The target was the bacterial small ribosomal subunit protein uS8.

Target sequence: MMTDPISDMLARIRNAALARHDRAEMPHSHVKQHIAAVLKAEGFLDDVRVSEGEGRKTLTLVMRYGRDRASAIDGVRRISAPGRRVYVRFDRIPRVRSGMGISILSTSRGVMTDRQAREQRVGGELLCEVW

Starting antibody Fv, numbered sequentially along each chain: VH: EVQLVQSGAEVKKPGSSVKVSCKASGYFFLRFTISWVRQAPGQGLEWMGEIEVEKGKAYYAQKFQGRVTITADESTSTAYMELSSLRSEDTAVYYCARGFKDFGYLLYWGQGTLVTVSS VL: NFMLTQPHSVSESPGKTVTISCTRSSGSITSSTVQWYQQRPGSAPTTVIYRDKIQPSGVPDRFSGSIDSSSNSASLTISGLKTEDEADYYCQSYDSSFKTLVFGGGTKLTVL

Co-folded model of the target and the binder:
């Protein structure tokens, strides 16, 4: 039984980046897909794909690497978790790596980055950080 | 979805300049590069240069150094390519394409802008 | 800069397989990734292969890419050839020494 699907997603991303795999695969969910879409839009992933086989949906993340084969993702960190949720107001969202990374929030207007949340003046649950 | 939408076709006289725009959407403009590639009639693709939007740093092919200027406006998510001292051989379709710094793969292309240089 | 050499044209019948080569003149083909672009007449290029072998979303599996270090070349292979595959194909790599993109001269694919 998976108790924190977002932690599992982040672990799979970290493991794929360390192993320099082309892809990271995981069971699909709408929340994971929305997080992945943010990562793609911010340049951390090359692509995000959803496929169905054997009656299950799979979310596939195409990893991005530079010419020195370093991953576009240096690190990931789960912030809000089951049993210890973290909520922030738009004006109290911390910066990640002095602005070099992002945080991803679940808000009333959807899953978005810290920059988008500040611009839209919405707070929410601080899901994770990526740098 | 990532989109790059370019400005319309232009007809220019020799000796003048042209400035082509490329409006980006569907991604965080600041974190990527925009390359410019041209194609003369009946010819292949020719890379002109690119801009690292975050740093405002442009890189140019040797052939175009001194005649081409590539810029970006983060507030409008728009890149520009300006080519000066136009000649008839500059008649071409000009494409923008999204790339990534330190890596030269172009996944998304604009629709192209025909620039015709004639007297 | 290095050059990427492609055949000027190739042709093959529908349903067959065609391979388009891309040979690098100096330095190793493996020193940077190779991309393949398809351009139909009157249209913008589209990416059919990037990072040597990866199809972007929407590109069918019958398009595949490969690298041959011994001949210092890349190849685009199109199986199950269809008439809509008739297009110009360009390979492209990156010259890190000059920070430039290098395109091959292009190959016209005719489907007879």
């Amino acid at each position: 039984m998976m108790t924190d699907p977002i932690s599992d997603m982040l672990a799979r991303i970290r493991n794929a980046a360390l192993a320099r795999h082309d892809r990271a695969e995981m069971p699909h969910s709408h929340v994971k897909q929305h997080i992945a879409a943010v990562l793609k839009a911010e340049g951390f992933l090359d692509d995000v794909r959803v496929s169905e086989g054997e009656g299950r949906k799979t979310l596939t993340l195409v990893m991005r690497y530079g010419r020195d084969r370093a991953s576009a993702i240096d690190g990931v960190r789960r912030i809000s978790a089951p049993g210890r949720r973290v909520y922030v107001r738009f004006d109290r969202i911390p910066r990640v790596r002095s602005g070099m990374g992002i945080s991803i929030l679940s808000t009333s207007r959807g899953v978005m980055t810290d920059r988008q949340a500040r611009e839209q003046r919405v707070g929410g649950e601080l899901l994770c950080e990526v740098w | 979805e990532v989109q790059l939408v370019q400005s319309g076709a232009e007809v220019k006289k020799p000796g003048s300049s042209v400035k082509v725009s490329c409006k980006a959407s569907g991604y965080f403009f600041l974190r990527f590069t925009i390359s410019w590639v041209r194609q003369a009639p009946g010819q292949g693709l020719e890379w002109m240069g690119e801009i690292e939007v975050e740093k405002g740093k442009a890189y140019y092919a040797q052939k175009f150094q001194g005649r081409v200027t590539i810029t970006a406006d983060e507030s409008t998510s728009t890149a520009y390519m300006e080519l000066s001292s136009l000649r008839s051989e500059d008649t071409a379709v000009y494409y923008c394409a999204r790339g990534f710094k330190d890596f030269g793969y172009l996944l998304y292309w604009g629709q192209g802008t025909l620039v015709t240089v004639s007297s | 800069n290095f050059m990427l050499t492609q055949p000027h044209s190739v042709s093959e019948s529908p349903g067959k397989t065609v391979t388009i080569s891309c040979t690098r003149s100096s330095g190793s083909i493996t020193s940077s990734t190779v991309q393949w672009y398809q351009q139909r007449p009157g249209s913008a290029p589209t990416t059919v292969i990037y990072r040597d072998k990866i199809q972007p979303s929407g590109v069918p599996d019958r398009f595949s890419g490969s690298i041959d270090s011994s001949s210092n070349s890349a190849s685009l292979t199109i199986s199950g050839l269809k008439t809509e595959d008739e297009a110009d194909y360009y390979c492209q790599s990156y010259d890190s020494s000059f920070k430039t993109l290098v395109f091959g001269g292009g190959t016209k694919l005719t489907v007879l």

All structures were computed, and every outcome was a prediction from the score of a modelled interface, not a measurement.

The first candidate carried VH G104D in CDR-H3. The glycine had no assignable contacts, because the starting design could not be placed reliably on the target. The candidate ranked far better and became the running best. VH D104 lay against target R67 and formed a salt bridge with it, suggesting that the carboxylate supplied an anchor that glycine could not.

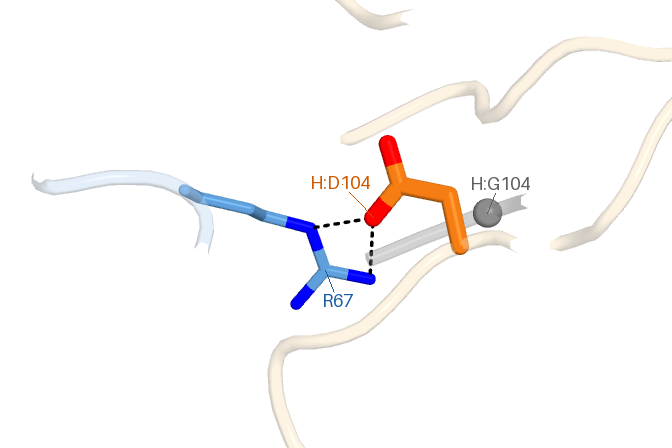
VH G104D is shown with target R67, with the old residue in gray, the new in orange and the target in blue. Here and below, any dashes link polar atoms that lie close in one sampled model; the text goes by what most predictions agree on, which may be fewer bonds.

VH F100P/F103S next replaced two CDR-H3 phenylalanines. F100 had grazed target R64, while F103 had rested against target R64, Y65, G66 and A72. The pair was superior by the score and joined D104 in the running best. VH P100 packed against target R64, and VH S103 made a backbone hydrogen bond to target R67. Backbone bonds also appeared between VH K101 and target R64 and between VH F28 and target A41, while some earlier contacts with target A41 and E42 disappeared. Less bulk may have let the loop backbone approach the target, but neither replacement could be credited alone.

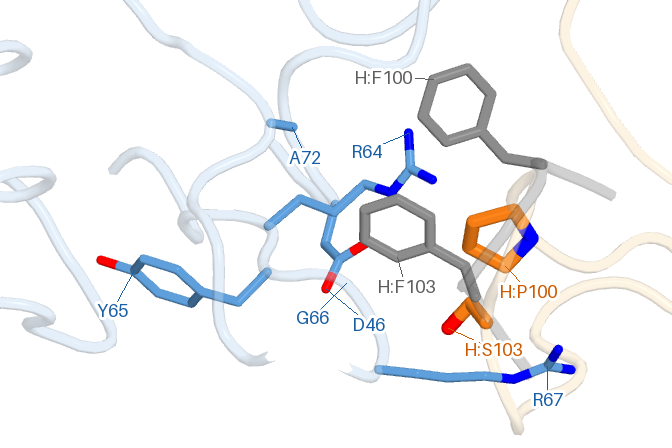
VH F100P/F103S is shown with target D46, R64, Y65, G66, R67 and A72.

In CDR-H1, VH R31F replaced an arginine that formed a salt bridge with target E42. It was predicted to be severely damaging and was not kept. No reliable binding mode remained, probably because an uncharged ring could not pair with the glutamate.

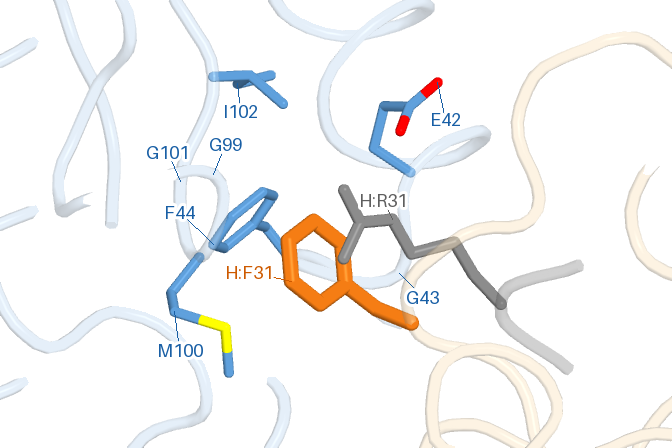
VH R31F is shown near target E42 to F44 and G99 to I102.

VH P100E/Y108Q altered two CDR-H3 residues: the proline lying against target R64 and a tyrosine hydrogen-bonded to target K40. This candidate ranked far below the running best, and its placement was uncertain. Glutamate may have been repelled by nearby target D46, or glutamine may have fallen short of K40; the two effects were not separated.

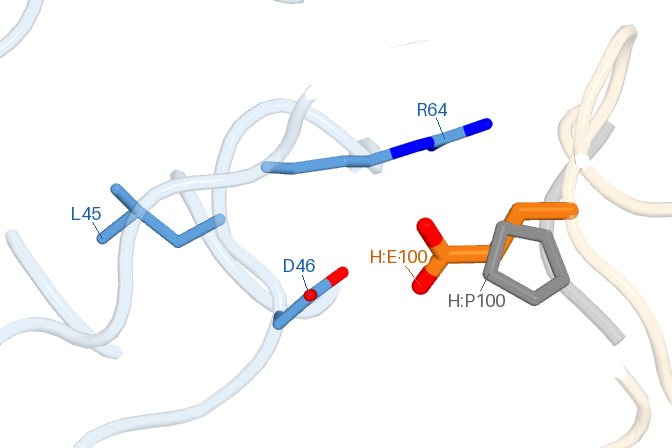
VH P100E is shown with target L45, D46 and R64.

VH P100N changed only the proline that touched target R64. The modelled interaction became much stronger, making this the running best. Asparagine kept the R64 packing and added a hydrogen bond to target D46, although VL Y94 lost its hydrogen bond to target R67. A neutral amide plausibly suited a position between acidic and basic neighbours, donating a hydrogen bond where proline could not.

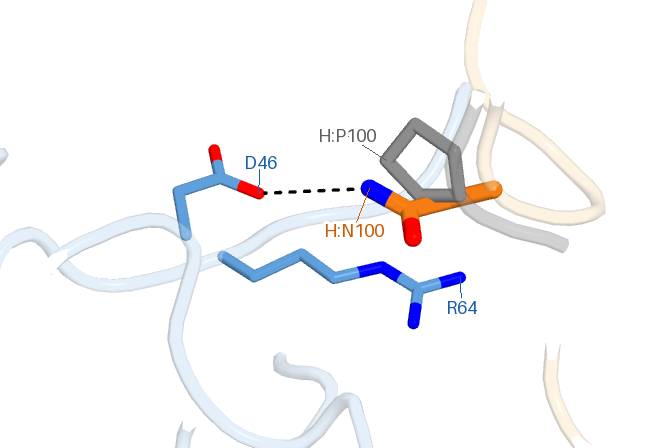
VH P100N is shown with target D46 and R64.

Further along CDR-H3, VH L107A/Y108D replaced a leucine in marginal contact with target D46 and the tyrosine bonded to target K40. The result was far inferior by the score and was set aside. No dependable complex was obtained. Although aspartate can pair with lysine, it may have been too short here, or removing two large side chains may have left the loop unsupported.

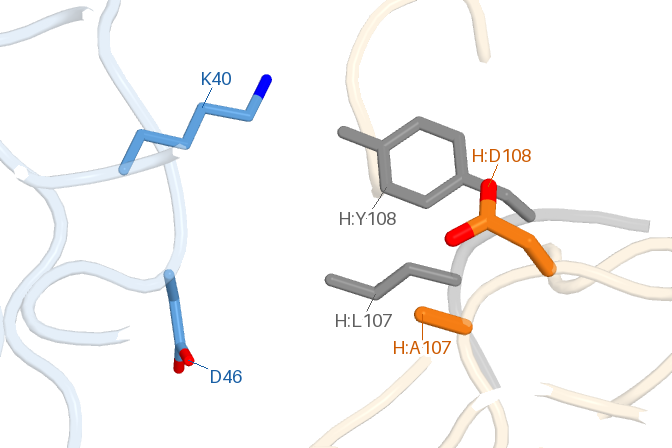
VH L107A/Y108D is shown with target K40 and D46.

VH Y27F removed the hydroxyl from a CDR-H1 tyrosine resting on target A41. It ranked far worse than the running best. The phenylalanine only brushed A41, VH F28 lost its backbone bond to A41 and its packing against target E42, and VH F32 also left A41. New contacts arose from VH R31 to target F44 and M100, and from VH E54 to target M100. CDR-H1 appeared to have shifted, though the contacts did not explain why the hydroxyl mattered.

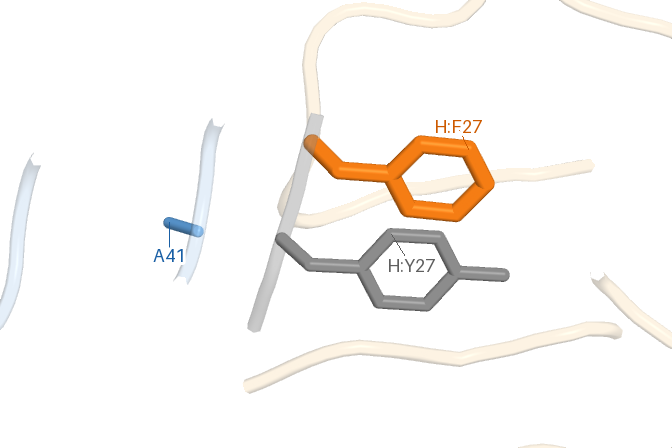
VH Y27F is shown beside target A41.

VH D102L placed leucine at a CDR-H3 position that shared a backbone-to-backbone hydrogen bond with target R67. The replacement was predicted to destabilize the complex greatly and was dropped. The Fv no longer had a well-defined position. Since leucine offers the same backbone groups, that bond alone did not account for the loss.

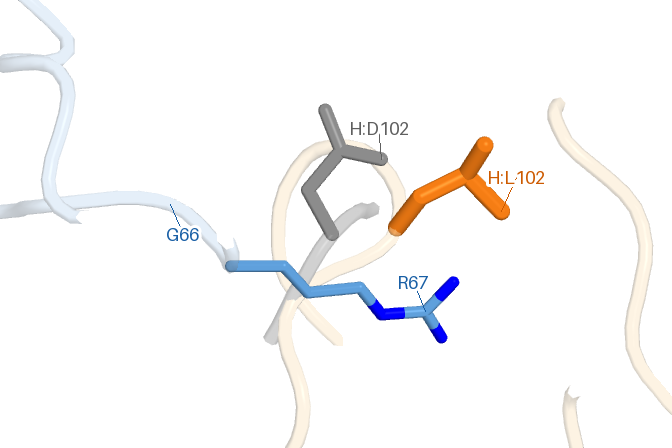
VH D102L is shown with target G66 and R67.

VH D102I exchanged the same aspartate, bonded through its backbone to target R67, for a β-branched residue. It too ranked far worse than the running best and gave no credible placement. Both hydrophobic residues may have lacked a polar interaction that shaped the loop.

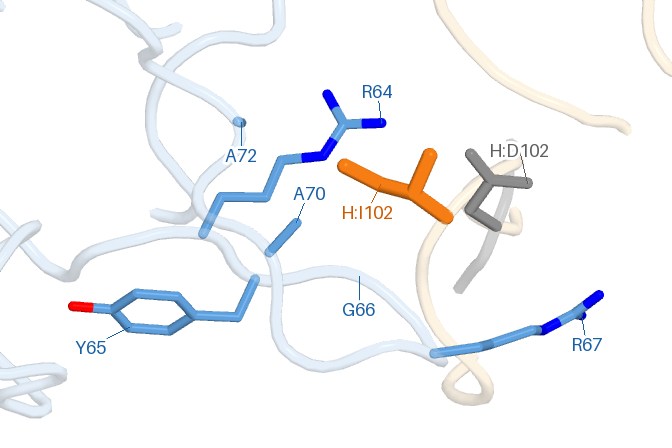
VH D102I is shown with target R64 to R67, A70 and A72.

With VH D102S, this backbone partner of target R67 became small and polar. The modelled interaction was again much weaker than that of the running best, with no settled binding geometry. Polarity alone therefore seemed insufficient. The three replacements together suggested a need for the carboxylate, perhaps to hold the loop's conformation or to complement the nearby target arginines.

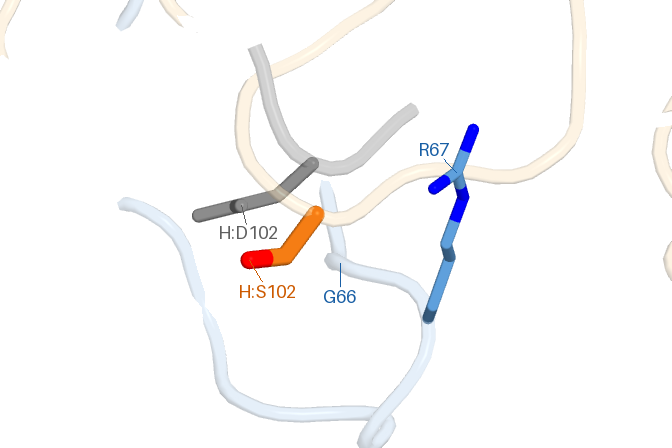
VH D102S is shown with target G66 and R67.

VH D104Y replaced the CDR-H3 aspartate that formed a salt bridge with target R67. The candidate was inferior by the score, so aspartate was retained. Tyrosine still packed against R67 and hydrogen-bonded to it, but the VH S103 backbone bond and VL Y94 packing with that arginine were lost. A bulky neutral partner apparently made up only in part for the charge pair.

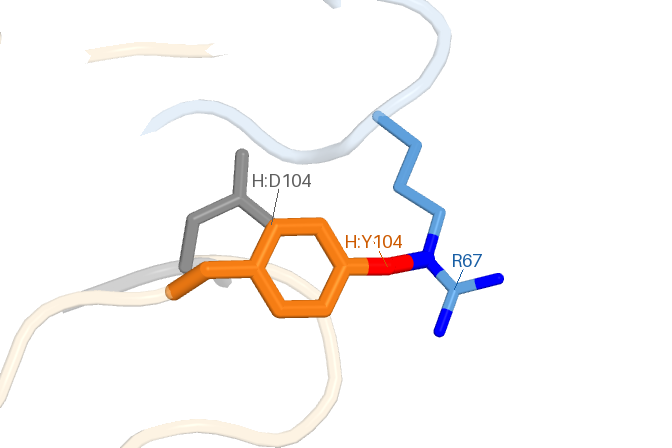
VH D104Y is shown beside target R67.

In CDR-L2, VL R51M replaced an arginine that made salt bridges with target D22 and D46 and a hydrogen bond to the backbone of target M63. The change was predicted to be highly damaging, and the running best stood. Methionine made none of these bonds and lay against target Y65. VH L107 gained packing against target D46, but VH N100 lost its bond to that residue, and VH R31 and F32 lost packing against target E42 and A41, respectively. The arginine's charge thus seemed to help position both chains.

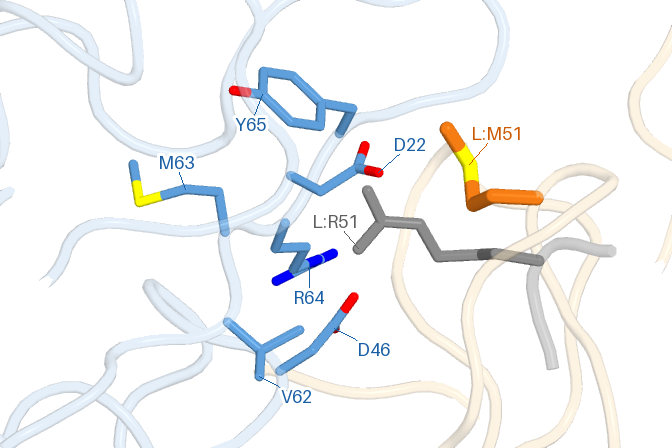
VL R51M is shown with target D22, D46 and V62 to Y65.

VH Y27W/R31S enlarged the CDR-H1 ring on target A41 and shortened the residue that packed and paired with target E42. The combination ranked far worse than the running best and could not be positioned with confidence. Loss of the salt bridge would agree with the VH R31F result, although tryptophan may also have disturbed the loop.

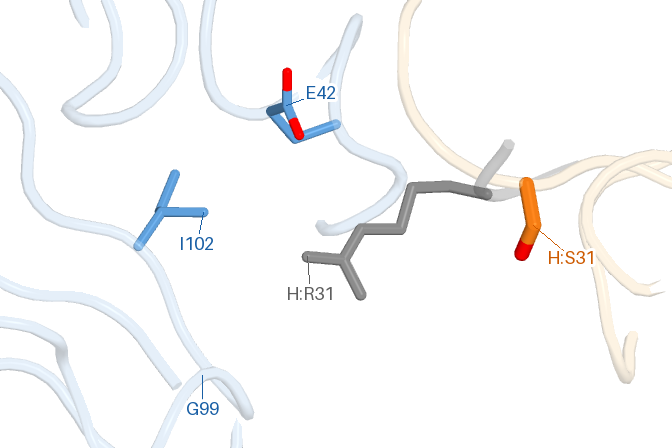
VH R31S is shown with target E42, G99 and I102.

VL Y50R replaced a framework tyrosine that lay against target D46. A large destabilization was predicted, and the replacement was not carried forward. The model yielded no trustworthy arrangement, despite the potential for a charge pair. Arginine may have sacrificed the ring's packing while placing excess positive charge beside VL R51, which already engaged D46.

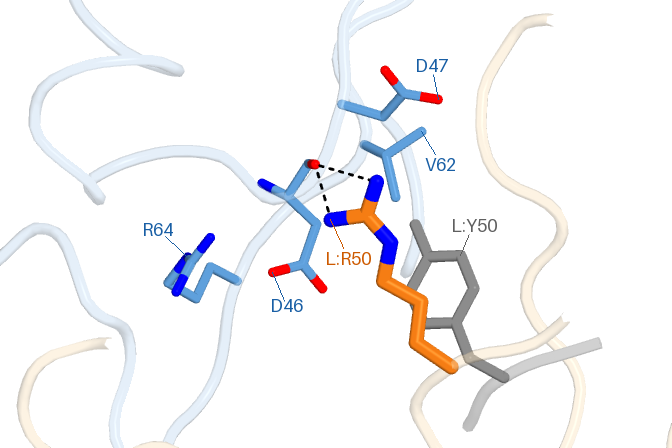
VL Y50R is shown with target D46, D47, V62 and R64.

The best design overall was the candidate that introduced VH P100N. It differed from the start by VH F100N/F103S/G104D, ranked far better, and had a confidently modelled interface.

Its sequence was: VH: EVQLVQSGAEVKKPGSSVKVSCKASGYFFLRFTISWVRQAPGQGLEWMGEIEVEKGKAYYAQKFQGRVTITADESTSTAYMELSSLRSEDTAVYYCARGNKDSDYLLYWGQGTLVTVSS VL: NFMLTQPHSVSESPGKTVTISCTRSSGSITSSTVQWYQQRPGSAPTTVIYRDKIQPSGVPDRFSGSIDSSSNSASLTISGLKTEDEADYYCQSYDSSFKTLVFGGGTKLTVL

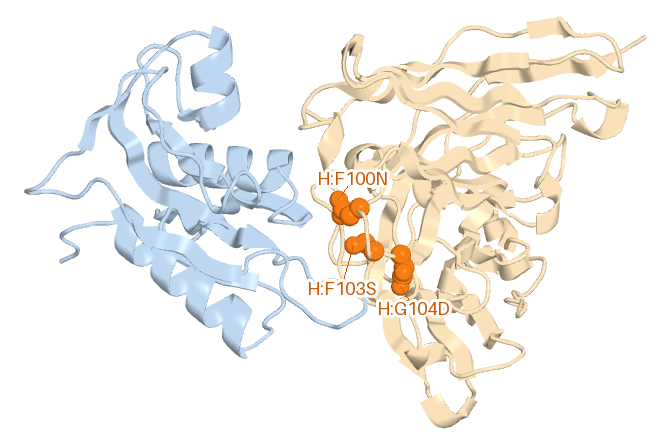
The whole final complex is shown with the target in pale blue, the binder in pale orange and the side chains that differ from the start as orange spheres.

Overall, the predictions favored a binder that matched the target's charges patch by patch. In CDR-H3, this meant compact polar residues: aspartate at VH 104 for target R67, aspartate at VH 102, and asparagine at VH 100 between target D46 and R64. Serine at VH 103 and tyrosine at VH 108, the latter bonded to target K40, belonged to the preferred set but were tested only in paired replacements. In CDR-H1, the predictions favored arginine at VH 31 for target E42 and tyrosine at VH 27 against target A41, with the unvaried VH F28 and F32 packing alongside. The acidic patch at target D22 and D46 was best met by arginine at VL 51 beside tyrosine at VL 50. The changes to avoid, by these predictions, were neutralizing a salt-bridge partner, putting hydrophobic residues or serine at VH 102, removing the VH Y27 hydroxyl, and trading the VL Y50 ring for another positive charge.